The target was a ParB-like nuclease family protein from Bacillaceae, with the sequence: MKTLDDIILNRLRQSPPKDCSVVPGSTPVIAFGKFRSAKVATISLNPSYHEFDIVKGERRFHTLESLGITKYEEINETHKNLVLDYCERYFERPGIVYSDWFDRIADFLKKSTGYDYYDGTACHLDLSQWATLDVWGKLSSNQKKALISSSDLELLGEIIKNGQIHTLFLNGKTTSKEIFKYLNIKPQKILLRPTTKAEKTKYKVEGYVAQTDRILEMKIGRTINLIGWNTYLKYAGKDTIEILSQWVGQEIQIFKSQK

The starting binder was a nanobody, with the sequence: QVQLQESGGGLVQPGGSLRLSCAASGSILRFFYVGWYRQAPGKQRELVAAILNSGLTYYADSVKGRFTISRDNAKNTVYLQMNSLKPEDTAVYYCTAVGSNSDGRYWGQGTQVTVSS

Co-folded model of the target and the binder:
């Protein structure tokens, strides 16, 4: 029986797909934070290329160069441990966290659920572990298909299966739609605020909910909650944030009360 | 404000060569990468080549072995040497630079490369 660590090592040794603008020399980003003990995770499509910037002489994640190797096939147990150390301690190094990306989501999660990246109760995962020089929205369908490989989805499922995560959060309509599509999950849509002309509000606020006992064909051995919403939090106004925060908190309590 | 100025485009026969230059108004080492996109008529922009501040390079498969990206840090200039040019390389070529630890992305105005017999 392969351990999670054996699966991670095998994943790290795989070269990136061709023609997908994967950041040269980058290692796959296994997770952001304490993925083994986190209770919830945010999930998105792939890591930002900014995660491979150097910040005041420090790396956010290891590269082949920082490991002293030139080929992914050279990755061994020692290299795996170095890569995982940076992944697991990501939020323990606040001067190097990519805070533009994480601050708004962290505030929202803490307000709505009490879970927090910085205390290890939340982590972040991606469908593809590869950072790309092109942002996801600029990638072709063929590139996206190659970046979300069977190995990427297998690792995602094994992290969830071997961890403590009970809820996945999906930030924004496009991210939610793509993740539900790739995971072959049909969410229930919930109208939280209709379109109205009484004020300046022109758009609705929707939630997405689903439950699954598997990631594709991989059985998790427990029910996993998925909660998404149609508004990207970076651009959401105060009223939208309040509506979503209250609703997400309610959905968590509903899920936790189920038997 | 960072400005990028491309030069070196033009008309060339198949099998010929061109060298594109991208001169930056400031140090290119401040960027995470500097690279070249191209856009053919009716097509989406595609990343052709990039050079990271580390010196590592990326190439699209369609240009590997024919194109070489390089830089001269003293001149704040990135070069794209394009050899064995094919008609399908015909496009407007855009220099781009992406800031380290920032969301800033800068674009040049583009230079036309036309490969025709």
């Amino acid at each position: 029986m392969k351990t999670l660590d054996d699966i991670i090592l095998n994943r790290l040794r795989q070269s990136p797909p061709k023609d997908c603008s994967v950041v040269p020399g980058s290692t796959p980003v296994i997770a952001f934070g304490k993925f083994r003990s986190a209770k919830v995770a945010t999930i998105s499509l792939n890591p930002s290329y900014h995660e491979f910037d150097i910040v005041k002489g420090e790396r956010r994640f290891h590269t082949l160069e920082s490991l002293g190797i030139t080929k992914y096939e050279e990755i061994n147990e020692t290299h795996k441990n170095l890569v995982l150390d940076y992944c697991e301690r990501y939020f323990e190094r606040p001067g190097i966290v990519y805070s533009d990306w994480f601050d708004r989501i962290a505030d929202f999660l803490k307000k709505s659920t009490g879970y927090d990246y910085y205390d290890g109760t939340a982590c972040h995962l991606d469908l593809s572990q590869w950072a790309t020089l092109d942002v996801w929205g600029k990638l072709s369908s063929n590139q996206k298909k190659a970046l979300i490989s069977s190995s990427d989805l297998e690792l995602l499922g094994e992290i969830i299966k071997n961890g403590q995560i009970h809820t996945l959060f999906l930030n924004g309509k496009t991210t939610s739609k793509e993740i539900f599509k790739y995971l072959n999950i049909k969410p229930q849509k919930i109208l939280l605020r209709p379109t109205t002309k009484a004020e300046k509000t022109k758009y609705k606020v929707e939630g997405y909910v689903a439950q699954t006992d598997r990631i594709l064909e991989m059985k998790i051995g427990r029910t996993i909650n998925l909660i998404g919403w149609n508004t990207y939090l970076k651009y959401a106004g105060k009223d939208t944030i309040e509506i979503l925060s209250q609703w997400v908190g309610q959905e968590i309590q509903i899920f936790k009360s189920q038997k | 404000q960072v400005q990028l100025q491309e030069s070196g485009g033009g008309l060339v026969q198949p099998g010929g060569s061109l060298r594109l230059s991208c001169a930056a108004s400031g140090s290119i080492l401040r960027f995470f990468y500097v690279g070249w996109y191209r856009q053919a008529p009716g097509k989406q922009r595609e990343l052709v080549a990039a050079i990271l501040n580390s010196g590592l390079t990326y190439y699209a498969d369609s240009v590997k072995g024919r194109f070489t990206i390089s830089r001269d840090n003293a001149k704040n200039t990135v070069y794209l040497q394009m050899n064995s040019l094919k008609p399908e390389d015909t496009a407007v070529y855009y220099c781009t630079a992406v800031g380290s630890n920032s969301d800033g992305r800068y674009w040049g105005q583009g230079t036309q490369v036309t490969v025709s017999s």

The site combined target loops, notably K18 to G25, D53 to V55 and L133 to D134, with helical residues such as Y49, H50 and F52. It offered nonpolar surfaces among charged side chains and exposed backbone. The nanobody met it with its three variable loops (CDR1, CDR2 and CDR3) and part of its framework. Residues were numbered sequentially along each chain, without an antibody numbering scheme.

Nothing was measured, and all structures and outcomes were computational predictions. Each round mutated the best design so far, called the template, and was judged against it.

Round 1 combined Y58G in CDR2 with D103S in CDR3, and predicted affinity fell sharply. Binder Y58 had rested against target S21, P24 and L133 and hydrogen-bonded to the S21 backbone, while binder D103 had bonded to target Y98. The variant could not be placed reliably on the target. Removing the broad aromatic ring was a plausible cause, but the two effects could not be separated.

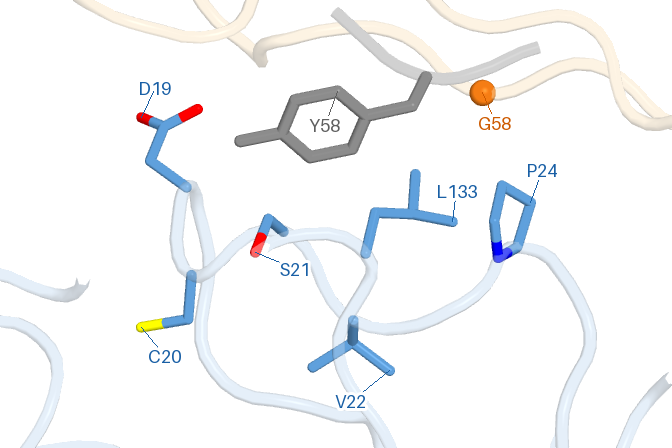
Y58G with target S21, P24 and L133, showing the old side chain in gray, the new residue in orange and the target in blue. Only one of the repeated predictions is pictured each time, with dashes for its possible hydrogen bonds; the text follows the consensus of the predictions, so the two can differ.

In round 2, S54D in CDR2 and D103P were together predicted to be deleterious. Binder S54 had only grazed target E65, and aspartate put a like charge beside it. Proline gave up the hydrogen bond to target Y98, and binder F32 lost touch with target V23. Both repulsion and lost contacts may have contributed.

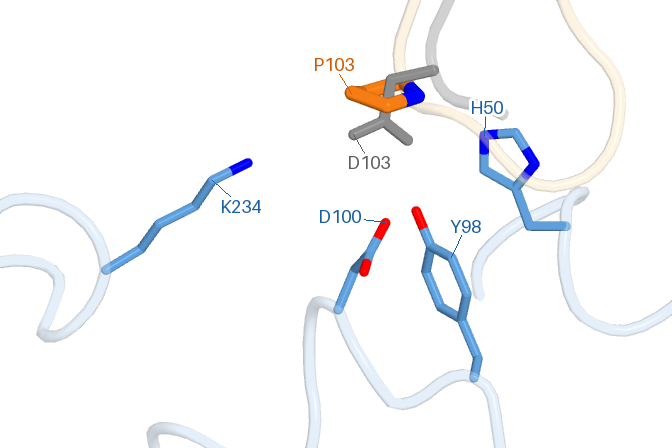
D103P with target H50, Y98, D100 and K234.

Round 3 introduced F32Y and Y33F in CDR1, and computed binding went down steeply. Binder F32 had nestled among target V23, Y49, F52 and D53, and tyrosine kept all but V23. At position 33, phenylalanine still touched target L133 but lacked the hydroxyl that had bonded to its backbone. One ring had gained a polar group and the other had lost one, and either change could have been costly.

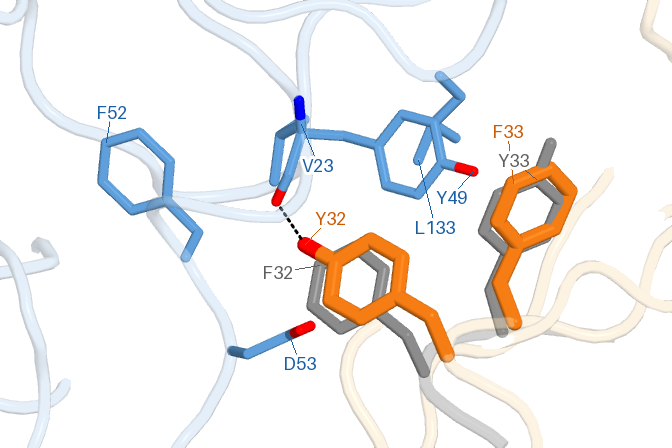
F32Y and Y33F with target V23, Y49, F52, D53 and L133.

Round 4 made the CDR2 mutation L52I, and predicted affinity rose. Both side chains lay against target P24, so the contacts did not explain the gain. Isoleucine branches closer to the backbone and may have fitted the proline ring better. This variant became the template.

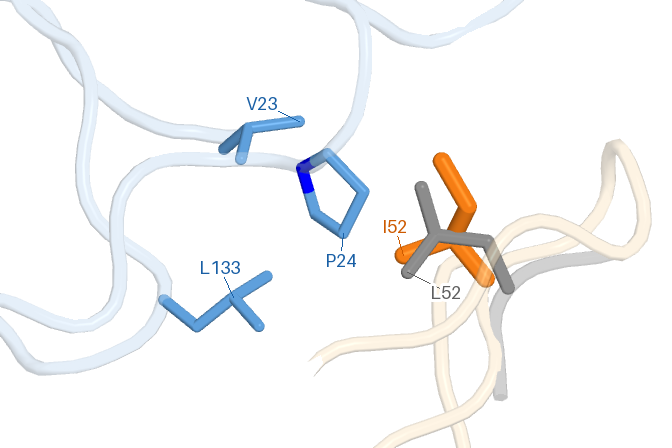
L52I with target V23, P24 and L133.

Round 5 paired S54D with L56N in CDR2, which was predicted to be deleterious. Binder D54 formed a salt bridge with target R59 but again sat near the acidic target E65. Asparagine kept leucine's contact with target P24, though with a more polar side chain, and binder F32 lost target V23. The new salt bridge was evidently not enough to compensate.

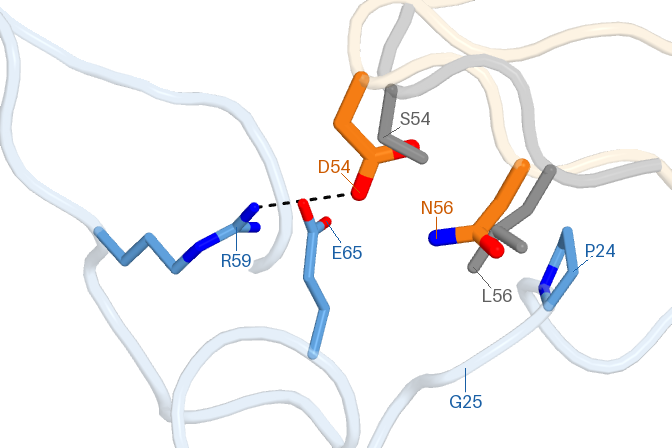
S54D and L56N with target P24, G25, R59 and E65.

With L56N alone in round 6, computed binding went down. The asparagine touched target P24 and added a hydrogen bond to its backbone, while binder D61 gained a salt bridge with target K18. Polar groups must shed water to pair, so these bonds may have been worth less than leucine's nonpolar cover of the proline.

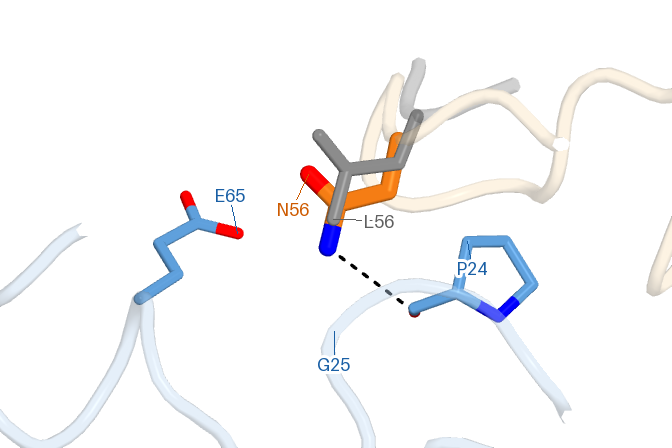
L56N with target P24, G25 and E65.

Round 7 joined N53Q to L56N in CDR2, and predicted affinity fell. Binder N53 had scarcely reached target D53, whereas the longer glutamine bonded to the backbone of target I54. Binder N56 again bonded to the target P24 backbone. Since L56N was unfavorable alone, the effect of glutamine remained unclear.

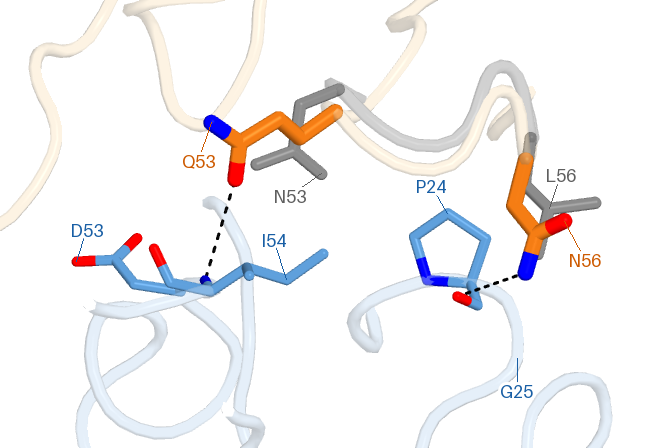
N53Q and L56N with target P24, G25, D53 and I54.

In round 8, the CDR3 mutations N101D and R105D were predicted to be strongly deleterious. In the template, binder N101 lay against target D53, bonded to it through its own backbone, and also bonded to target R60. Aspartate made a salt bridge with R60 and backbone bonds to target H50 and D53, but brought negative charge next to D53. Meanwhile, binder D105 lost arginine's bond to the target L133 backbone. Repulsion, that lost bond or both may have outweighed the gains.

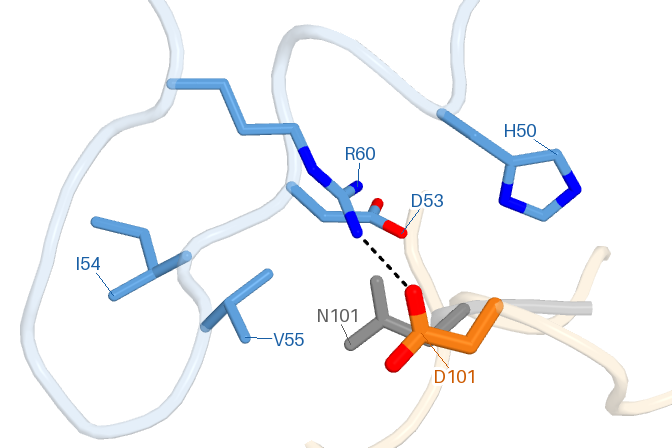
N101D with target H50, D53, I54 and R60.

Round 9 combined L56N with G99E in CDR3, and computed binding went up. Binder N56 met target P24 as in round 6, and E99, like the glycine, only brushed target H50. Elsewhere, binder D103 gained a salt bridge with target K234, and binder R105 lost its bond to target L133. Because L56N alone had been unfavorable on the same template, the comparison pointed to G99E, perhaps acting through the shape of CDR3. Both mutations were carried forward.

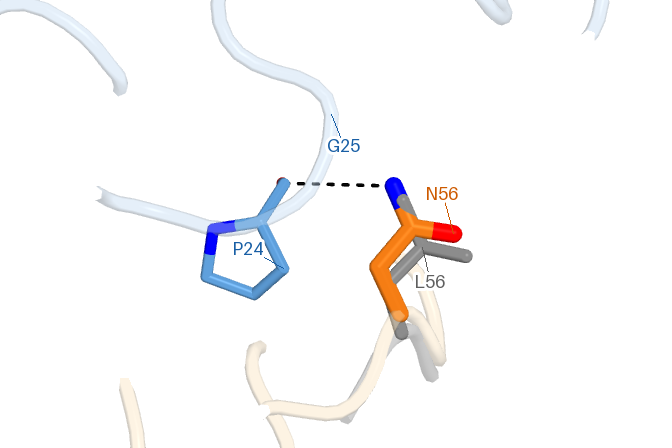
L56N with target P24 and G25.

Round 10 tested N101Y, and predicted affinity fell. Tyrosine stayed against target D53 and bonded to the target I54 backbone, but the hydrogen bonds to target D53 and R60 disappeared. This suggested that a compact amide suited the polar site better than a bulky ring.

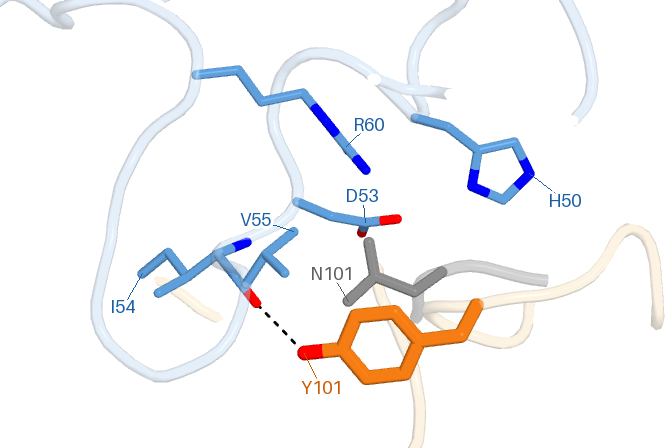
N101Y with target D53, I54 and R60.

When round 11 brought S100Y and N101V into CDR3, computed binding went far down. Binder Y100 leaned on target D53, which serine had hardly touched, and binder D103 gained a hydrogen bond to target H50. Valine, however, held no stable contact with the target. Loss of the asparagine's bonds was a likely contributor, although the tyrosine could have shared the blame.

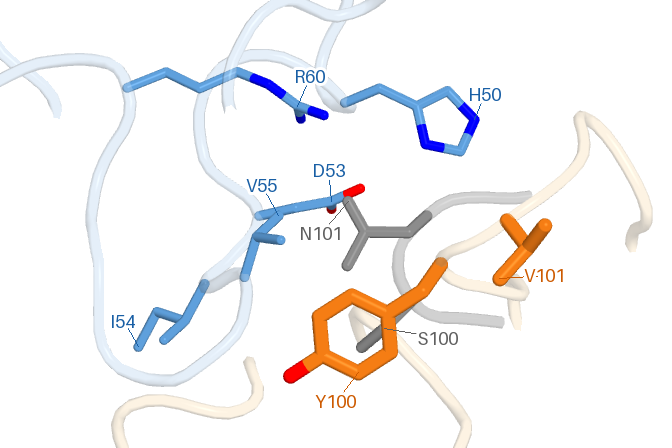
S100Y and N101V with target H50, D53 and R60.

Round 12 paired A50I in CDR2 with N101T, a combination predicted to be severely deleterious. Binder A50 had sat at the edge of target L133, and N101 had engaged target D53 and R60. No dependable model of the complex emerged, so new contacts could not be read. Isoleucine may have crowded the interface, or threonine may have failed to replace the amide.

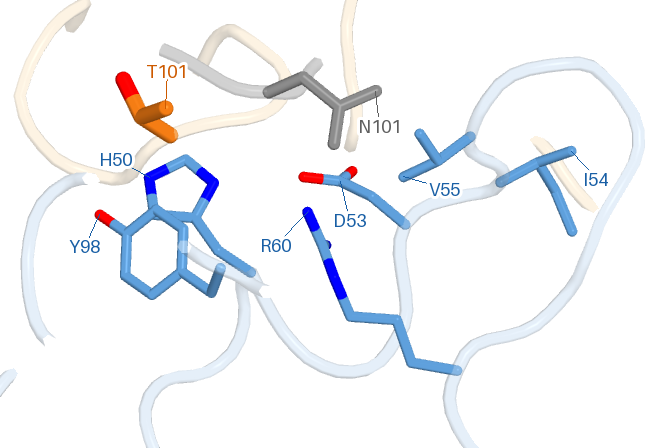
N101T, laid onto the template's pose, with target H50, D53, I54 and R60.

Round 13 combined Y33F with the reversion N56L, and predicted affinity rose. In this template binder Y33 touched target L133 without a hydrogen bond, so phenylalanine kept the contact and had no bond to lose. Leucine gave up the backbone bond to target P24 but restored a nonpolar partner for it, in keeping with round 6. The share of each mutation was unknown, and both entered the template. The result also cast suspicion on F32Y in round 3, though that template had differed.

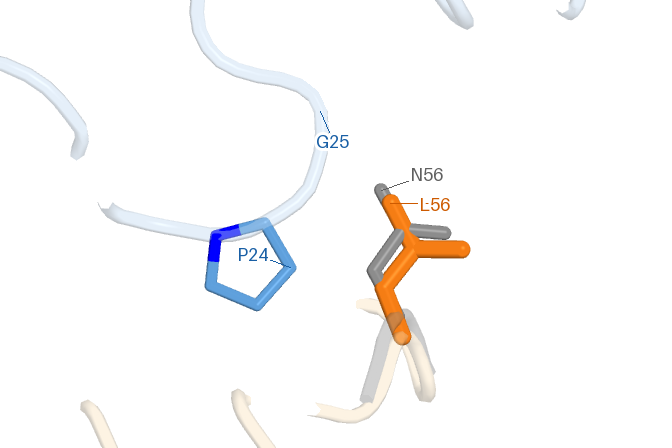
N56L with target P24 and G25.

In round 14, the reversions F33Y and I52L sent computed binding down. Tyrosine regained the bond to the target L133 backbone, and leucine touched L133 as well as target P24. These added contacts did not account for the decline, which nevertheless agreed with the preference for isoleucine in round 4.

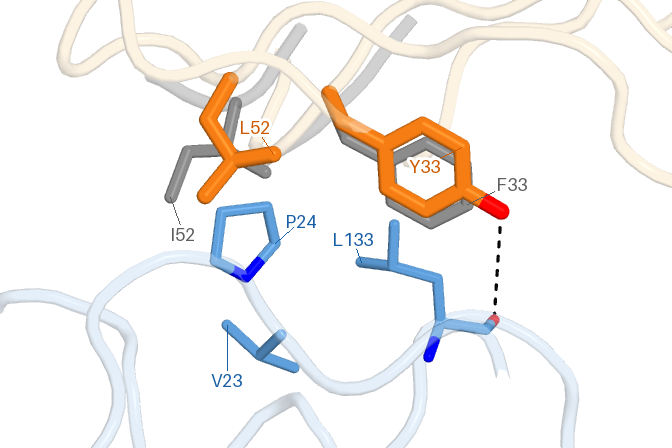
F33Y and I52L with target V23, P24 and L133.

Round 15 introduced F33L and S100P, which were predicted to be deleterious. Leucine still met target L133, and proline only skimmed target H50 and D53. Binder F32 traded target F52 for L133, binder Y58 lost target P24, and binder D61 lost target K18, although the backbone of binder N101 gained a bond to target H50. Such scattered changes suggested that the smaller side chain or the stiffer loop had shifted the nanobody.

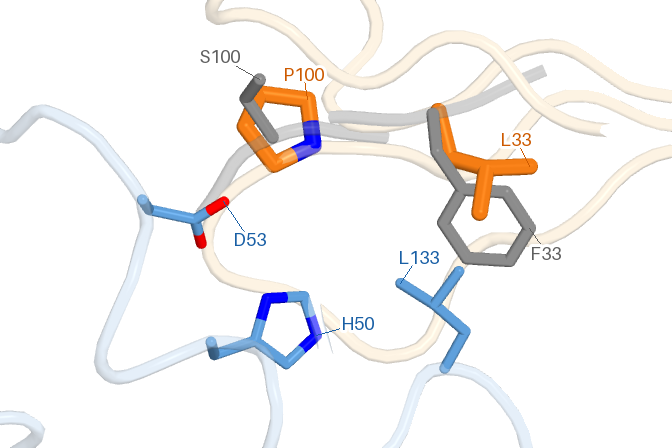
F33L and S100P with target H50, D53 and L133.

Round 16 combined F32H with T57I in CDR2, and predicted affinity fell sharply. Binder F32 had lain against target Y49, F52 and D53, whereas T57 had only a glancing contact with target P24. The variant's position on the target was too uncertain to interpret. A more polar ring may have suited the aromatic patch poorly, but T57I could not be excluded as a cause.

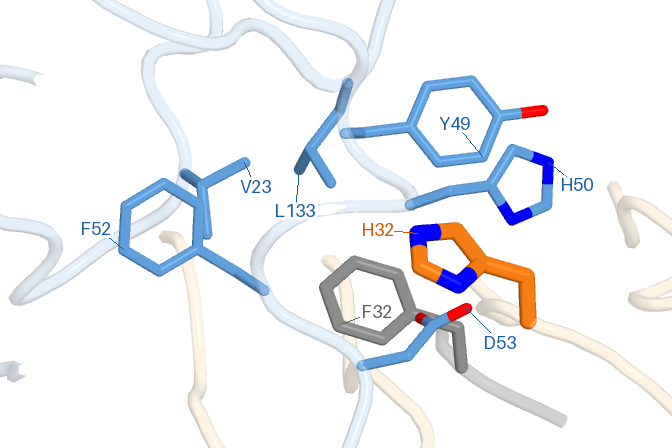
F32H with target Y49, F52 and D53.

The best design overall came from round 13 and carried Y33F, L52I and G99E, with predicted affinity far above that of the start and a confidently modelled interface. Its sequence was: QVQLQESGGGLVQPGGSLRLSCAASGSILRFFFVGWYRQAPGKQRELVAAIINSGLTYYADSVKGRFTISRDNAKNTVYLQMNSLKPEDTAVYYCTAVESNSDGRYWGQGTQVTVSS

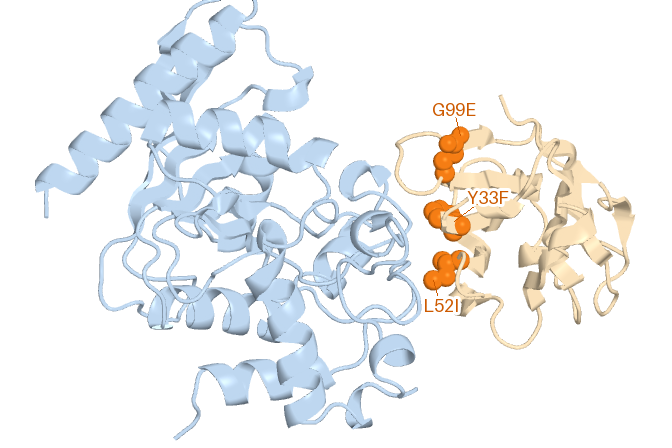
The final complex, with the target in pale blue, the binder in pale orange and the Y33F, L52I and G99E side chains as orange spheres.

The predictions favored a binder that covered this target's nonpolar surfaces with nonpolar side chains: phenylalanine at 32 against target Y49 and F52, phenylalanine at 33 against target L133, and isoleucine at 52 with leucine at 56 around target P24. Binder Y58 spanned target S21, P24 and L133, while the untested framework residues Y37, L47 and D61 met target D134, L133 and D19, respectively. In CDR3, the favored arrangement had asparagine at 101 beside target D53, aspartate at 103 paired with target K234, and glutamate at 99, whose benefit appeared indirect.

The predictions argued against replacing binder N101 and, on the weaker evidence of paired mutations, against a more polar ring at 32, removal of Y58 or D103, and an acid at 54 beside target E65. An added hydrogen bond or salt bridge was not enough by itself to raise predicted affinity.